Residue replacements in a minibinder against a Jesfedecavirus GTP pyrophosphokinase

The surface covered by the binder was a mostly helical face of GTP pyrophosphokinase from Jesfedecavirus, where nonpolar side chains lay among charged ones. The binder was a helical miniprotein of 64 residues.

Target sequence: MLLEDLEKLYEVAYQLSKMQHKEQKYAGRCYFTAHILEVEAEVVRQMPLDLYRINDILKARIVSLLHDIVEDTPVTIEYIRESFGDEIATSVDYLTKSDKVPYETYIRRVSLDRLATIVKRCDALCNLRQSMITRKYGKVEKYLKVLEILAAGG

Starting binder sequence: MKKSDLELAAEIIVAFYQAKADDPGLSDDEIAKYEDRIKKLAVSLFRFSPEVAQILLEDVKRYL

The two are predicted to dock like this:
Amino acid sequence: MLLEDLEKLYEVAYQLSKMQHKEQKYAGRCYFTAHILEVEAEVVRQMPLDLYRINDILKARIVSLLHDIVEDTPVTIEYIRESFGDEIATSVDYLTKSDKVPYETYIRRVSLDRLATIVKRCDALCNLRQSMITRKYGKVEKYLKVLEILAAGG
Amino acid sequence: MKKSDLELAAEIIVAFYQAKADDPGLSDDEIAKYEDRIKKLAVSLFRFSPEVAQILLEDVKRYL
């Protein structure tokens, strides 16, 4: 896929995520700005240009914008696949938790997909920071474990 | 390396100690266990040597 095509898909993902999460909150703040965009910024920090191709960085940014969309909104994985292609949709699907799967099993499955691993690591770092600020030590333990599992599976 | 892996690791360590300062209920043993886990994460996630991870932890503690 050409870089120009990925840039167009990025804008579509940005607007879709912004619209679909507009009523959702993260610690009393807008979910899109307080969490989704923070995860995307962390993806950029974790994928420097001297180690990653620009196309892979842009794909990871798109996946980060969409990482909760199937889980939290009426948007389906089929819509994501038709709109963004198989690679992006597969990574979003790995990131979509099912109630039927234990959380640790879900995280181990995420570690099987490279883009999903990068995005989930960034998601876990953002949530870890928030959990420390709010003194929610159960969540601190949760997200430290996520990072440990993702590091081992890498 | 953009906003270095060292800076990100230091940010996580600082956040941990700031949270600990507001919750004096953590024992020294619990703190040591968290410190060990953070060092291991710095090695695996940011590719630090164990020695660099230990120096970073000690430097952050000194300035908190």

All structures and outcomes were model-based predictions, and none was tested experimentally. Each mutant was made from the best design so far, called the parent sequence. Target residues are labelled as such, and all others belong to the binder.

1. Phe16 to Tyr and Ala19 to Glu in helix 1 were combined with Arg37 to Glu in helix 2. The starting design had no reliable placement on the target, so the original contacts were unknown. The mutant was flagged as probably looser in predicted binding than the parent sequence. It could not be placed either, leaving the decline unexplained.

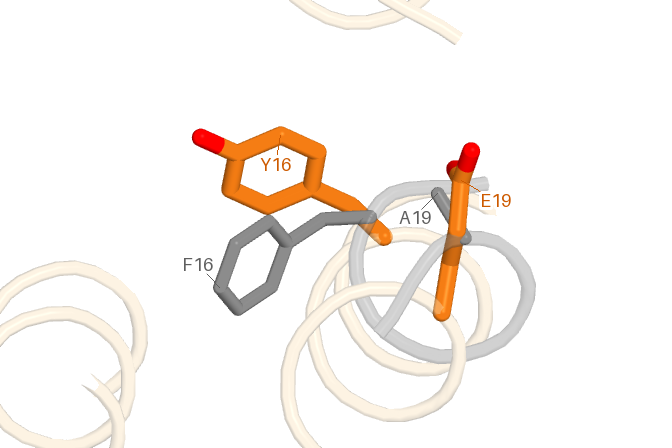
Ala19 to Glu and Phe16 to Tyr, with old side chains gray and new ones orange; target residues, elsewhere blue, are too distant to appear. The close-ups each come from a single predicted structure, whose polar contacts are dashed; the description keeps to bonds found in a majority of the models.

2. Ile12 to Leu and Ala19 to Val in helix 1 accompanied Arg37 to Met and Phe46 to Val in helix 2, again with no known contacts. Introduced together, they compromised the predicted affinity. No dependable complex emerged to suggest why.

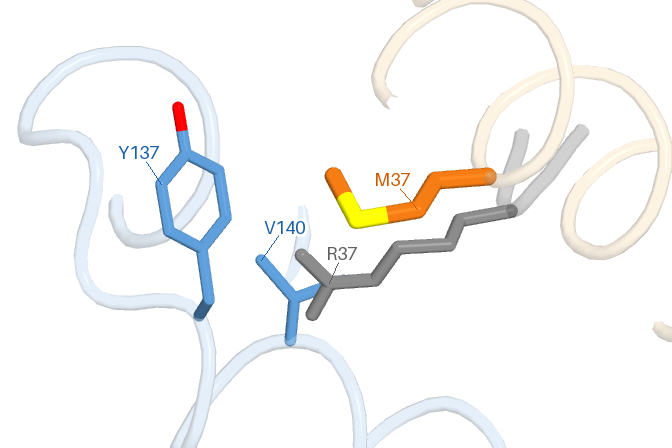
Arg37 to Met, with target Tyr137 and Val140.

3. Lys2 to Ser, in a loop, was joined by Ala15 to Leu and Lys20 to Ala in helix 1 of the still unplaced binder. Judged against the parent sequence, the modelled hold was far firmer, and all three replacements were carried forward. A defined complex appeared, with Leu15 resting against target Arg129, Met132 and Ile133, while Ser2 and Ala20 made no lasting contact. The larger leucine plausibly supplied a nonpolar anchor, although removing two lysines may also have helped.

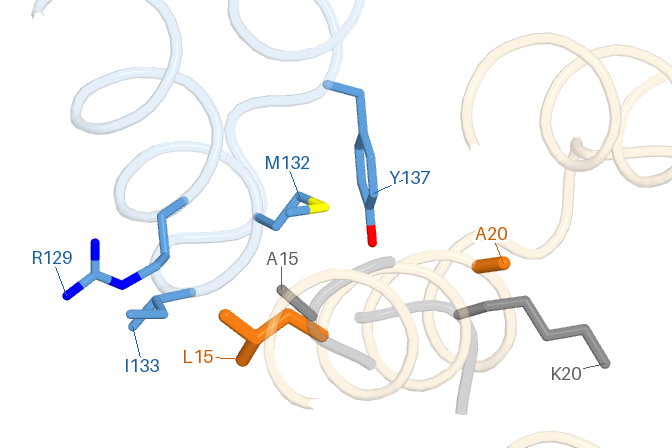
Ala15 to Leu and Lys20 to Ala, with target Arg129, Met132, Ile133 and Tyr137.

4. The replacements were Ser4 to Glu, Tyr34 to Phe and Leu45 to Thr. Ser4 had grazed target Arg45. In helix 2, Tyr34 had hydrogen-bonded to target Glu141 and touched target Leu144, while Leu45 had met target Arg121, Leu125 and Leu147 and made a backbone hydrogen bond to target Gln46. The combination seemed strongly unfavorable to predicted binding. Glu4 lay against target Arg45, but both hydrogen bonds disappeared, Leu8 and Ile12 lost packing, and Asp5 approached target Glu42. Repulsion between those acids may have unsettled helix 1.

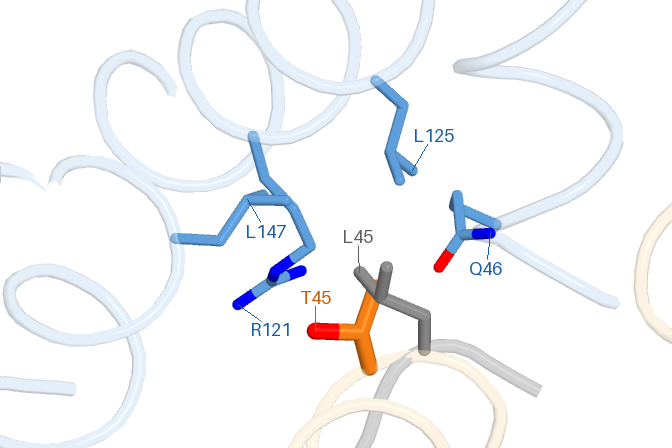
Leu45 to Thr, with target Gln46, Arg121, Leu125 and Leu147.

5. This mutant carried Glu11 to Gln, Asp22 to Glu and Tyr34 to Trp. In helix 1, Glu11 and Asp22 had formed salt bridges with target Arg129 and Arg135, respectively; Tyr34 had bonded to target Glu141. The sequence was predicted to bind far more loosely and had no reliable placement. Neutralizing Glu11 or enlarging the ring at position 34 could have been responsible.

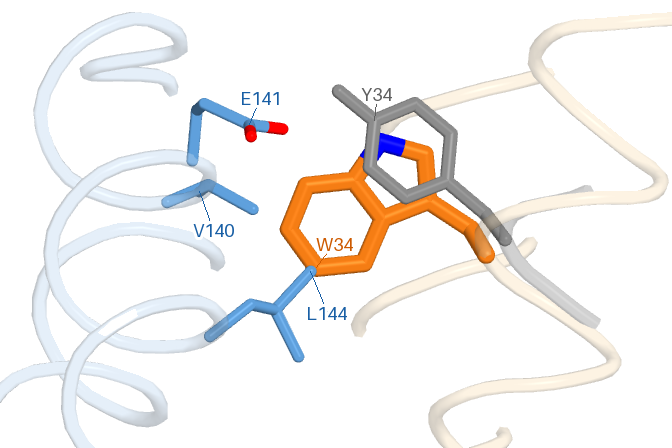
Tyr34 to Trp, with target Val140, Glu141 and Leu144.

6. Leu8 to Met, Phe16 to Ala, Ala19 to Tyr and Asp23 to Leu altered helix 1 and the following loop. Leu8 had touched target Arg45 and Arg129, Phe16 target Met132, Ala19 target Met132 and Arg135, and Asp23 target Tyr137. The mutant was modelled as a much weaker binder than the parent sequence. Tyr19 now met target Tyr137 and Val140, while Ile12 and Leu15 lost some packing. Redistributing bulk along the helix may have disturbed its fit.

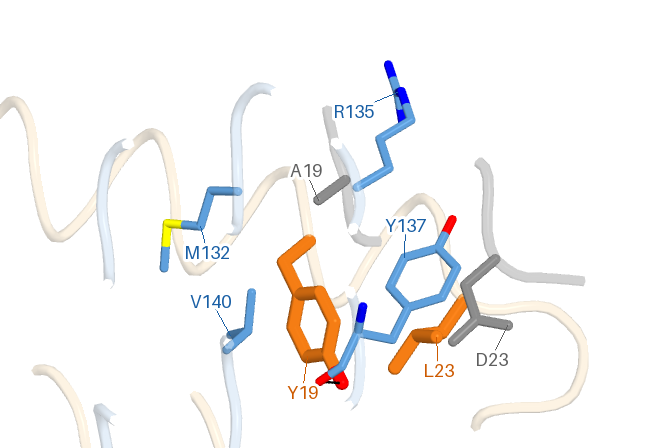
Ala19 to Tyr and Asp23 to Leu, with target Met132, Arg135, Tyr137 and Val140.

7. Asp23 to Asn, Tyr34 to Asn and Phe46 to Glu replaced residues that had rested on target Tyr137, Leu144 and Arg45, respectively. The prediction flagged this mutant as probably far looser than the parent sequence. The binder sat differently, and none of the new residues made steady contact, perhaps because two aromatic packing surfaces had been removed.

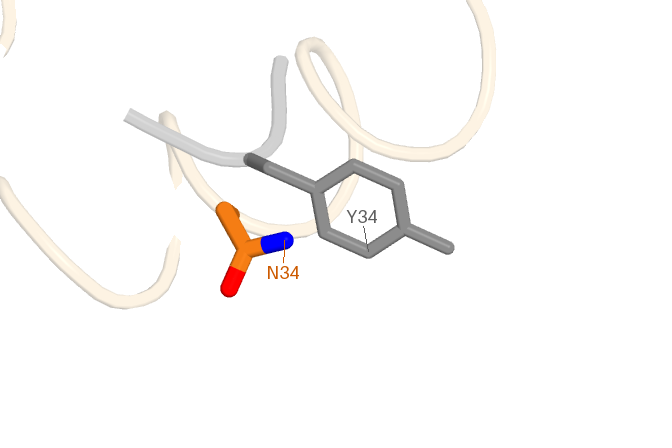
Tyr34 to Asn, with no target residue near enough to draw.

8. Leu8 to Trp, Asp23 to Leu, Arg37 to Gln and Arg47 to Glu were made together. Leu8 had touched target Arg45 and Arg129, and Asp23 target Tyr137. Arg37 had formed salt bridges with target Glu141 and Glu148, and loop residue Arg47 had brushed target Gln46 and Pro48. Introducing the set severely compromised the computed affinity. No placement was dependable; lost salt bridges and crowding by tryptophan were possible causes.

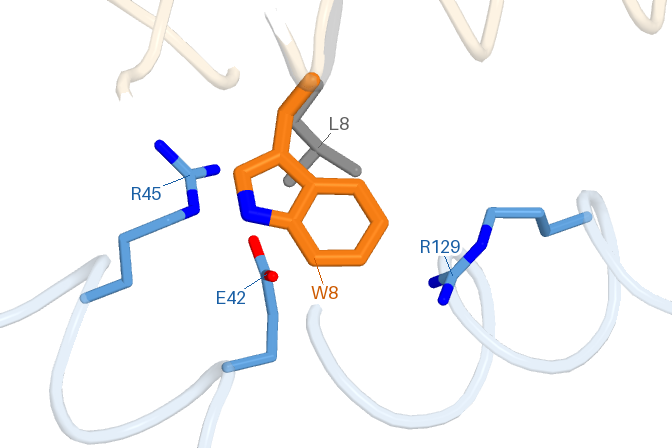
Leu8 to Trp, with target Glu42, Arg45 and Arg129.

9. Leu8 to His, Ala19 to Ile, Tyr34 to Lys and Leu45 to Ser changed residues whose partners had included target Arg45, Met132, Glu141 and Leu147, respectively. Judged against the parent sequence, the predicted hold was about the same, and the replacements were not kept. His8 hydrogen-bonded to target Glu42, Ile19 met target Met132, Arg135 and Tyr137, Ser45 retained most of the leucine's contacts, and Lys34 had no steady partner. The four original side chains thus appeared dispensable, although gains may have offset losses.

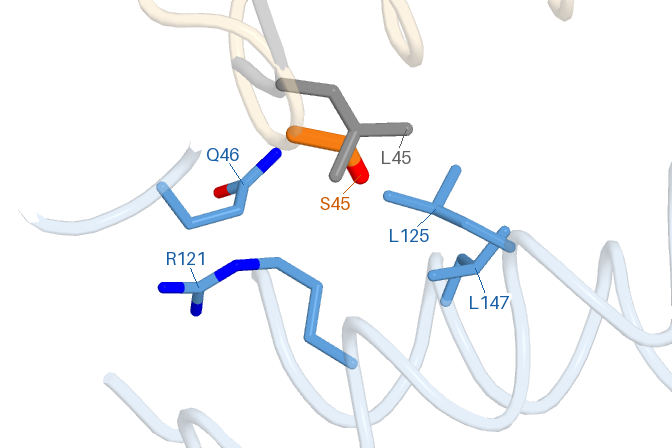
Leu45 to Ser, with target Gln46, Arg121, Leu125 and Leu147.

10. Leu15 to Lys, Arg37 to Glu and Leu45 to Gly affected the packing around target Met132, the bridges to target Glu141 and Glu148, and the contacts around target Leu125. The set seemed highly unfavorable to modelled binding, and no clear complex remained. Charge on a nonpolar patch, an acid facing acids and a helix-weakening glycine could each have contributed.

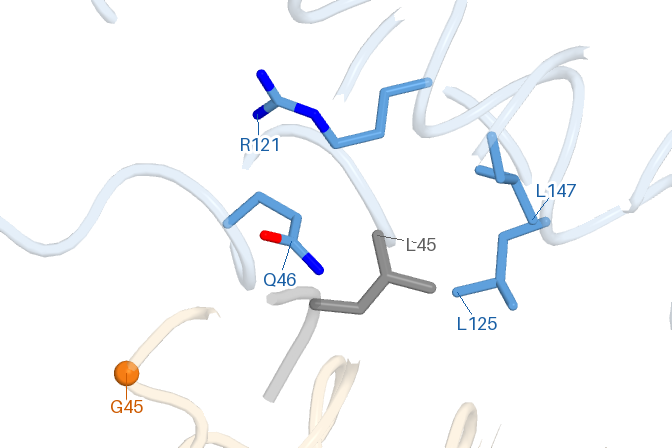
Leu45 to Gly, with target Gln46, Arg121, Leu125 and Leu147.

11. Leu8 to Phe and Arg47 to Gln accompanied two reversions, Leu15 to Ala and Ala20 to Lys. Both leucines had touched target Arg129, with Leu15 also covering target Met132 and Ile133; the other two residues had made little or no contact. The sequence was expected to bind much more loosely. Like the starting design, it could not be placed, consistent with a role for Leu15, Ala20 or both.

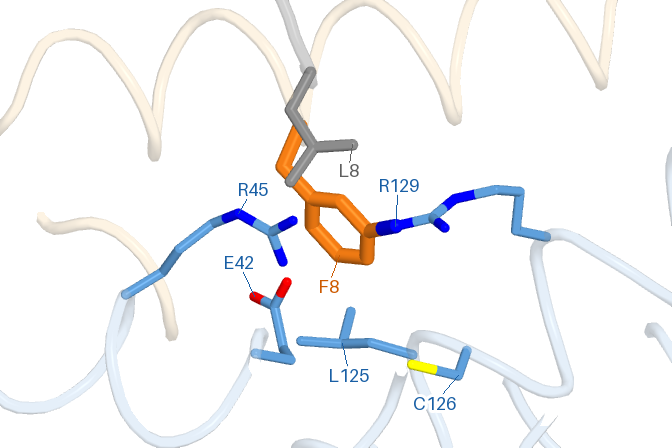
Leu8 to Phe, with target Glu42, Arg45, Leu125 and Arg129.

12. The replacements were Leu15 to Val, Ala19 to Glu and Leu41 to Tyr. Leu15 and Ala19 had shared target Met132, and Leu41 in helix 2 had rested on target Leu147. The mutant was a far weaker predicted binder than the parent sequence, with an uncertain position. Valine may have been too short, glutamate too polar or tyrosine too large.

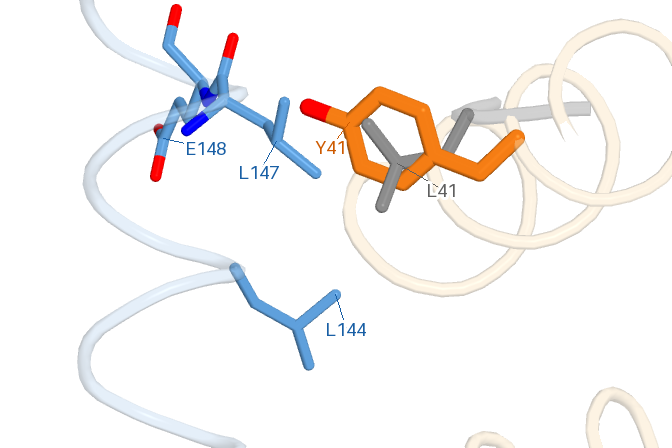
Leu41 to Tyr, with target Leu144, Leu147 and Glu148.

13. Leu8 to Pro, Tyr34 to Glu and Leu45 to Met altered residues that had contacted target Arg45, Glu141 and Leu147, among others. Modelled binding was flagged as probably much looser than that of the parent sequence. Pro8 only grazed target Arg45, Glu34 lay near target Glu141, and Met45 kept most contacts but missed target Leu147. Helix distortion by proline and repulsion between the glutamates were likely explanations.

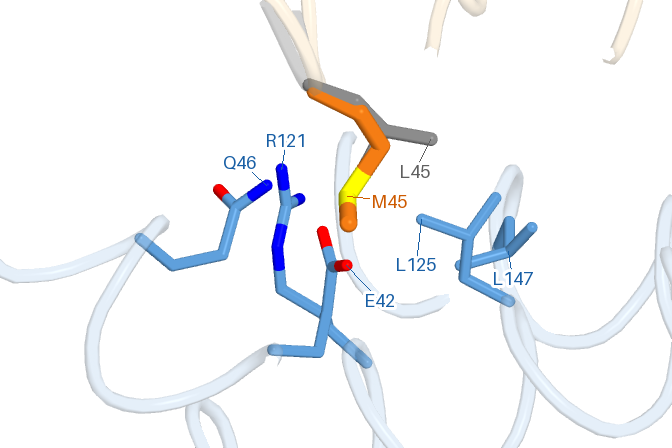
Leu45 to Met, with target Gln46, Arg121, Leu125 and Leu147.

14. Leu8 to Met, Glu11 to Leu, Leu15 to Val and Arg47 to Thr were combined. The first three residues had all engaged target Arg129, while Arg47 had skimmed target Gln46 and Pro48. Introduced into the binder, they greatly reduced the expected affinity. No reliable complex was found, possibly because both charge pairing and packing around target Arg129 had been disturbed.

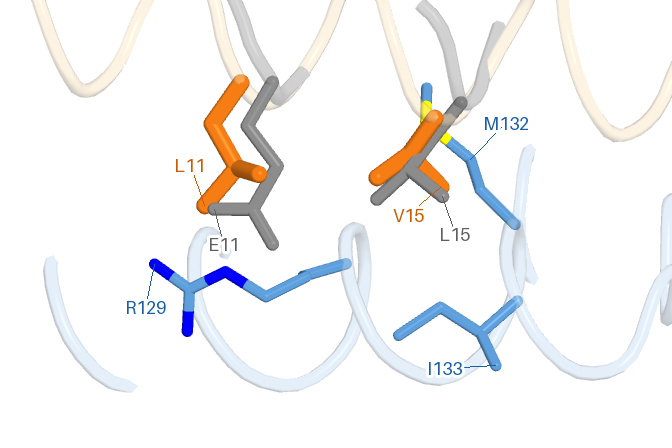
Leu15 to Val and Glu11 to Leu, with target Arg129, Met132 and Ile133.

15. Leu8 to His, Ile12 to Trp, Phe16 to His and Ala19 to Glu changed the face of helix 1 that had covered target Arg45, Leu125, Arg129, Met132 and Arg135. Against the parent sequence, the computed hold was far looser, and the placement became uncertain. Since His8 had been tolerated in mutant 9, bulk at position 12 or polarity at 16 and 19 seemed likelier causes.

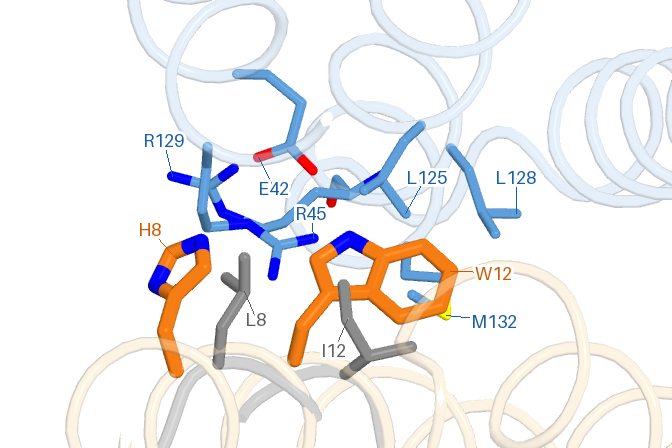
Ile12 to Trp and Leu8 to His, with target Arg45, Leu125, Arg129 and Met132.

16. Tyr34 to Phe, Ile38 to Leu and Leu45 to Thr in helix 2 were joined by Val52 to Gln in helix 3. Tyr34 had engaged target Glu141 and Leu144, and Leu45 target Gln46, Arg121, Leu125 and Leu147; Ile38 and Val52 had lacked steady target partners. The combination seemed strongly favorable to predicted binding and became the parent sequence. Phe34 kept target Leu144, Thr45 kept target Arg121 and Leu125, and Glu11 gained packing against target Arg129, while Ile12 left target Leu125. These contacts did not explain the gain. Because Phe34 and Thr45 had also occurred in mutant 4, the difference presumably lay in the absence of Glu4 or in indirect effects of Leu38 and Gln52, which stayed off the target.

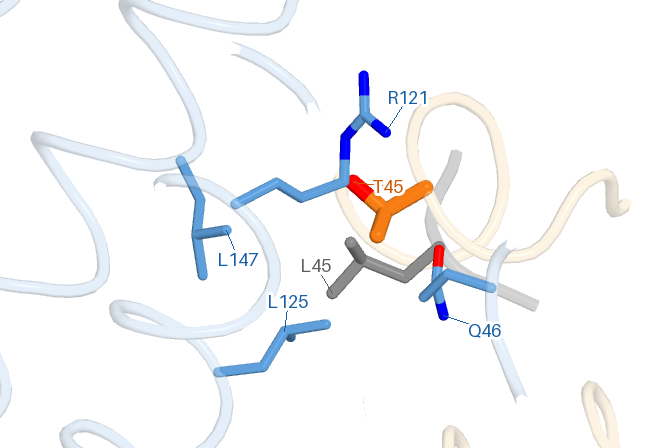
Leu45 to Thr, with target Gln46, Arg121, Leu125 and Leu147.

17. This mutant carried Phe16 to Leu, Arg37 to Tyr and Arg47 to Ser. Phe16 had touched target Met132, Arg37 had bridged target Glu141 and Glu148, and Arg47 had rested on target Leu51. The sequence was computed to bind far more loosely. Leu16 met target Leu128 and Met132, Tyr37 kept only target Leu144, Ser47 had no steady partner, and helix 1 lost packing elsewhere. Loss of the salt bridges probably contributed.

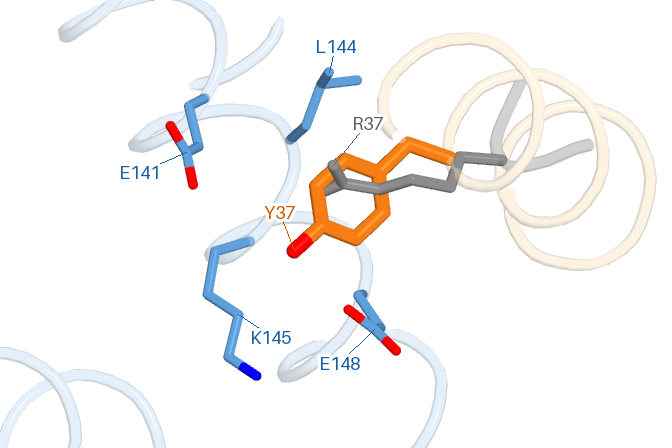
Arg37 to Tyr, with target Glu141, Leu144, Lys145 and Glu148.

18. Leu15 to Lys, Ala19 to Glu, Thr45 to Leu and Leu64 to Ala were made together. Leu15 and Ala19 had flanked target Met132, Thr45 had met target Arg121 and Leu125, and terminal Leu64 had made no lasting contact. The mutant was a much weaker predicted binder than the parent sequence and could not be placed reliably. Two new charges beside target Met132 were a plausible cause.

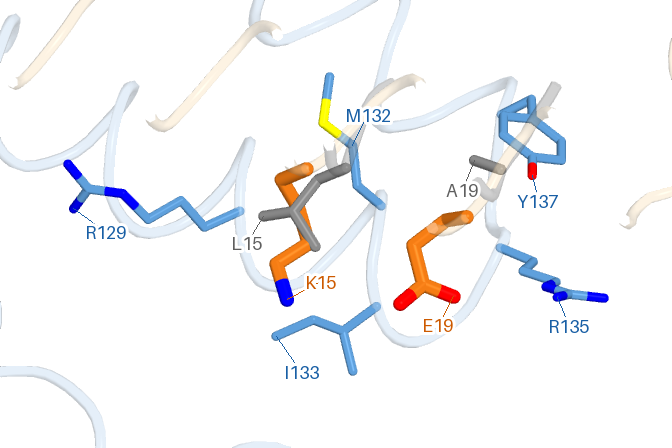
Ala19 to Glu and Leu15 to Lys, with target Arg129, Met132, Ile133, Arg135 and Tyr137.

19. Ser4 to Glu accompanied Leu15 to Lys, Ala19 to Glu and Thr45 to Leu. Ser4 had brushed target Arg45, and the others had made the contacts just described. The prediction flagged the mutant as probably far looser than the parent sequence, again without a defined complex. This pointed toward the replacements shared with mutant 18 but did not separate them.

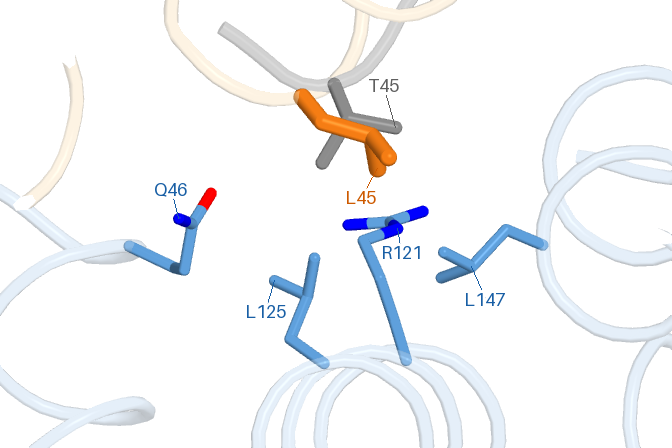
Thr45 to Leu, with target Gln46, Arg121, Leu125 and Leu147.

The best design was mutant 16, which had a confidently modelled interface and was predicted to bind far better than the starting design. It carried Lys2 to Ser, Ala15 to Leu, Lys20 to Ala, Tyr34 to Phe, Ile38 to Leu, Leu45 to Thr and Val52 to Gln.

Final binder sequence: MSKSDLELAAEIIVLFYQAAADDPGLSDDEIAKFEDRLKKLAVSTFRFSPEQAQILLEDVKRYL

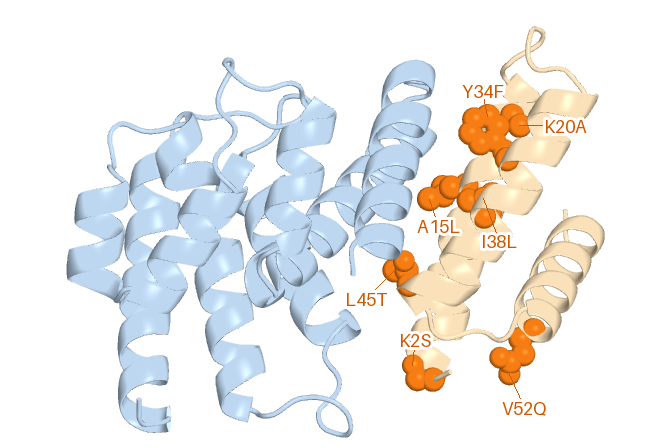
The whole final complex, with the target pale blue, the binder pale orange and side chains that differ from the start as orange spheres.

Although no replacement was examined alone, the predictions favored a nonpolar face on helix 1, with Ile12, Leu15, Phe16 and Ala19 gathered around target Met132 and flanked by the acidic Glu11 and Asp22 near target Arg129 and Arg135. On helix 2, they favored a positive Arg37 between target Glu141 and Glu148, with hydrophobic Phe34, Leu41 and Phe46 against target Leu144, Leu147 and Leu125, respectively. Positions 8, 34 and 45 accepted varied side chains in some combinations, including a small hydroxyl-bearing residue at 45. The predictions disfavored every mutant that shortened or charged Leu15, placed glutamate at 19 or removed Arg37. On thinner evidence, they also argued against proline in helix 1, large aromatic residues at 8, 12, 19 or 41, and acids at 4, 34 or 46.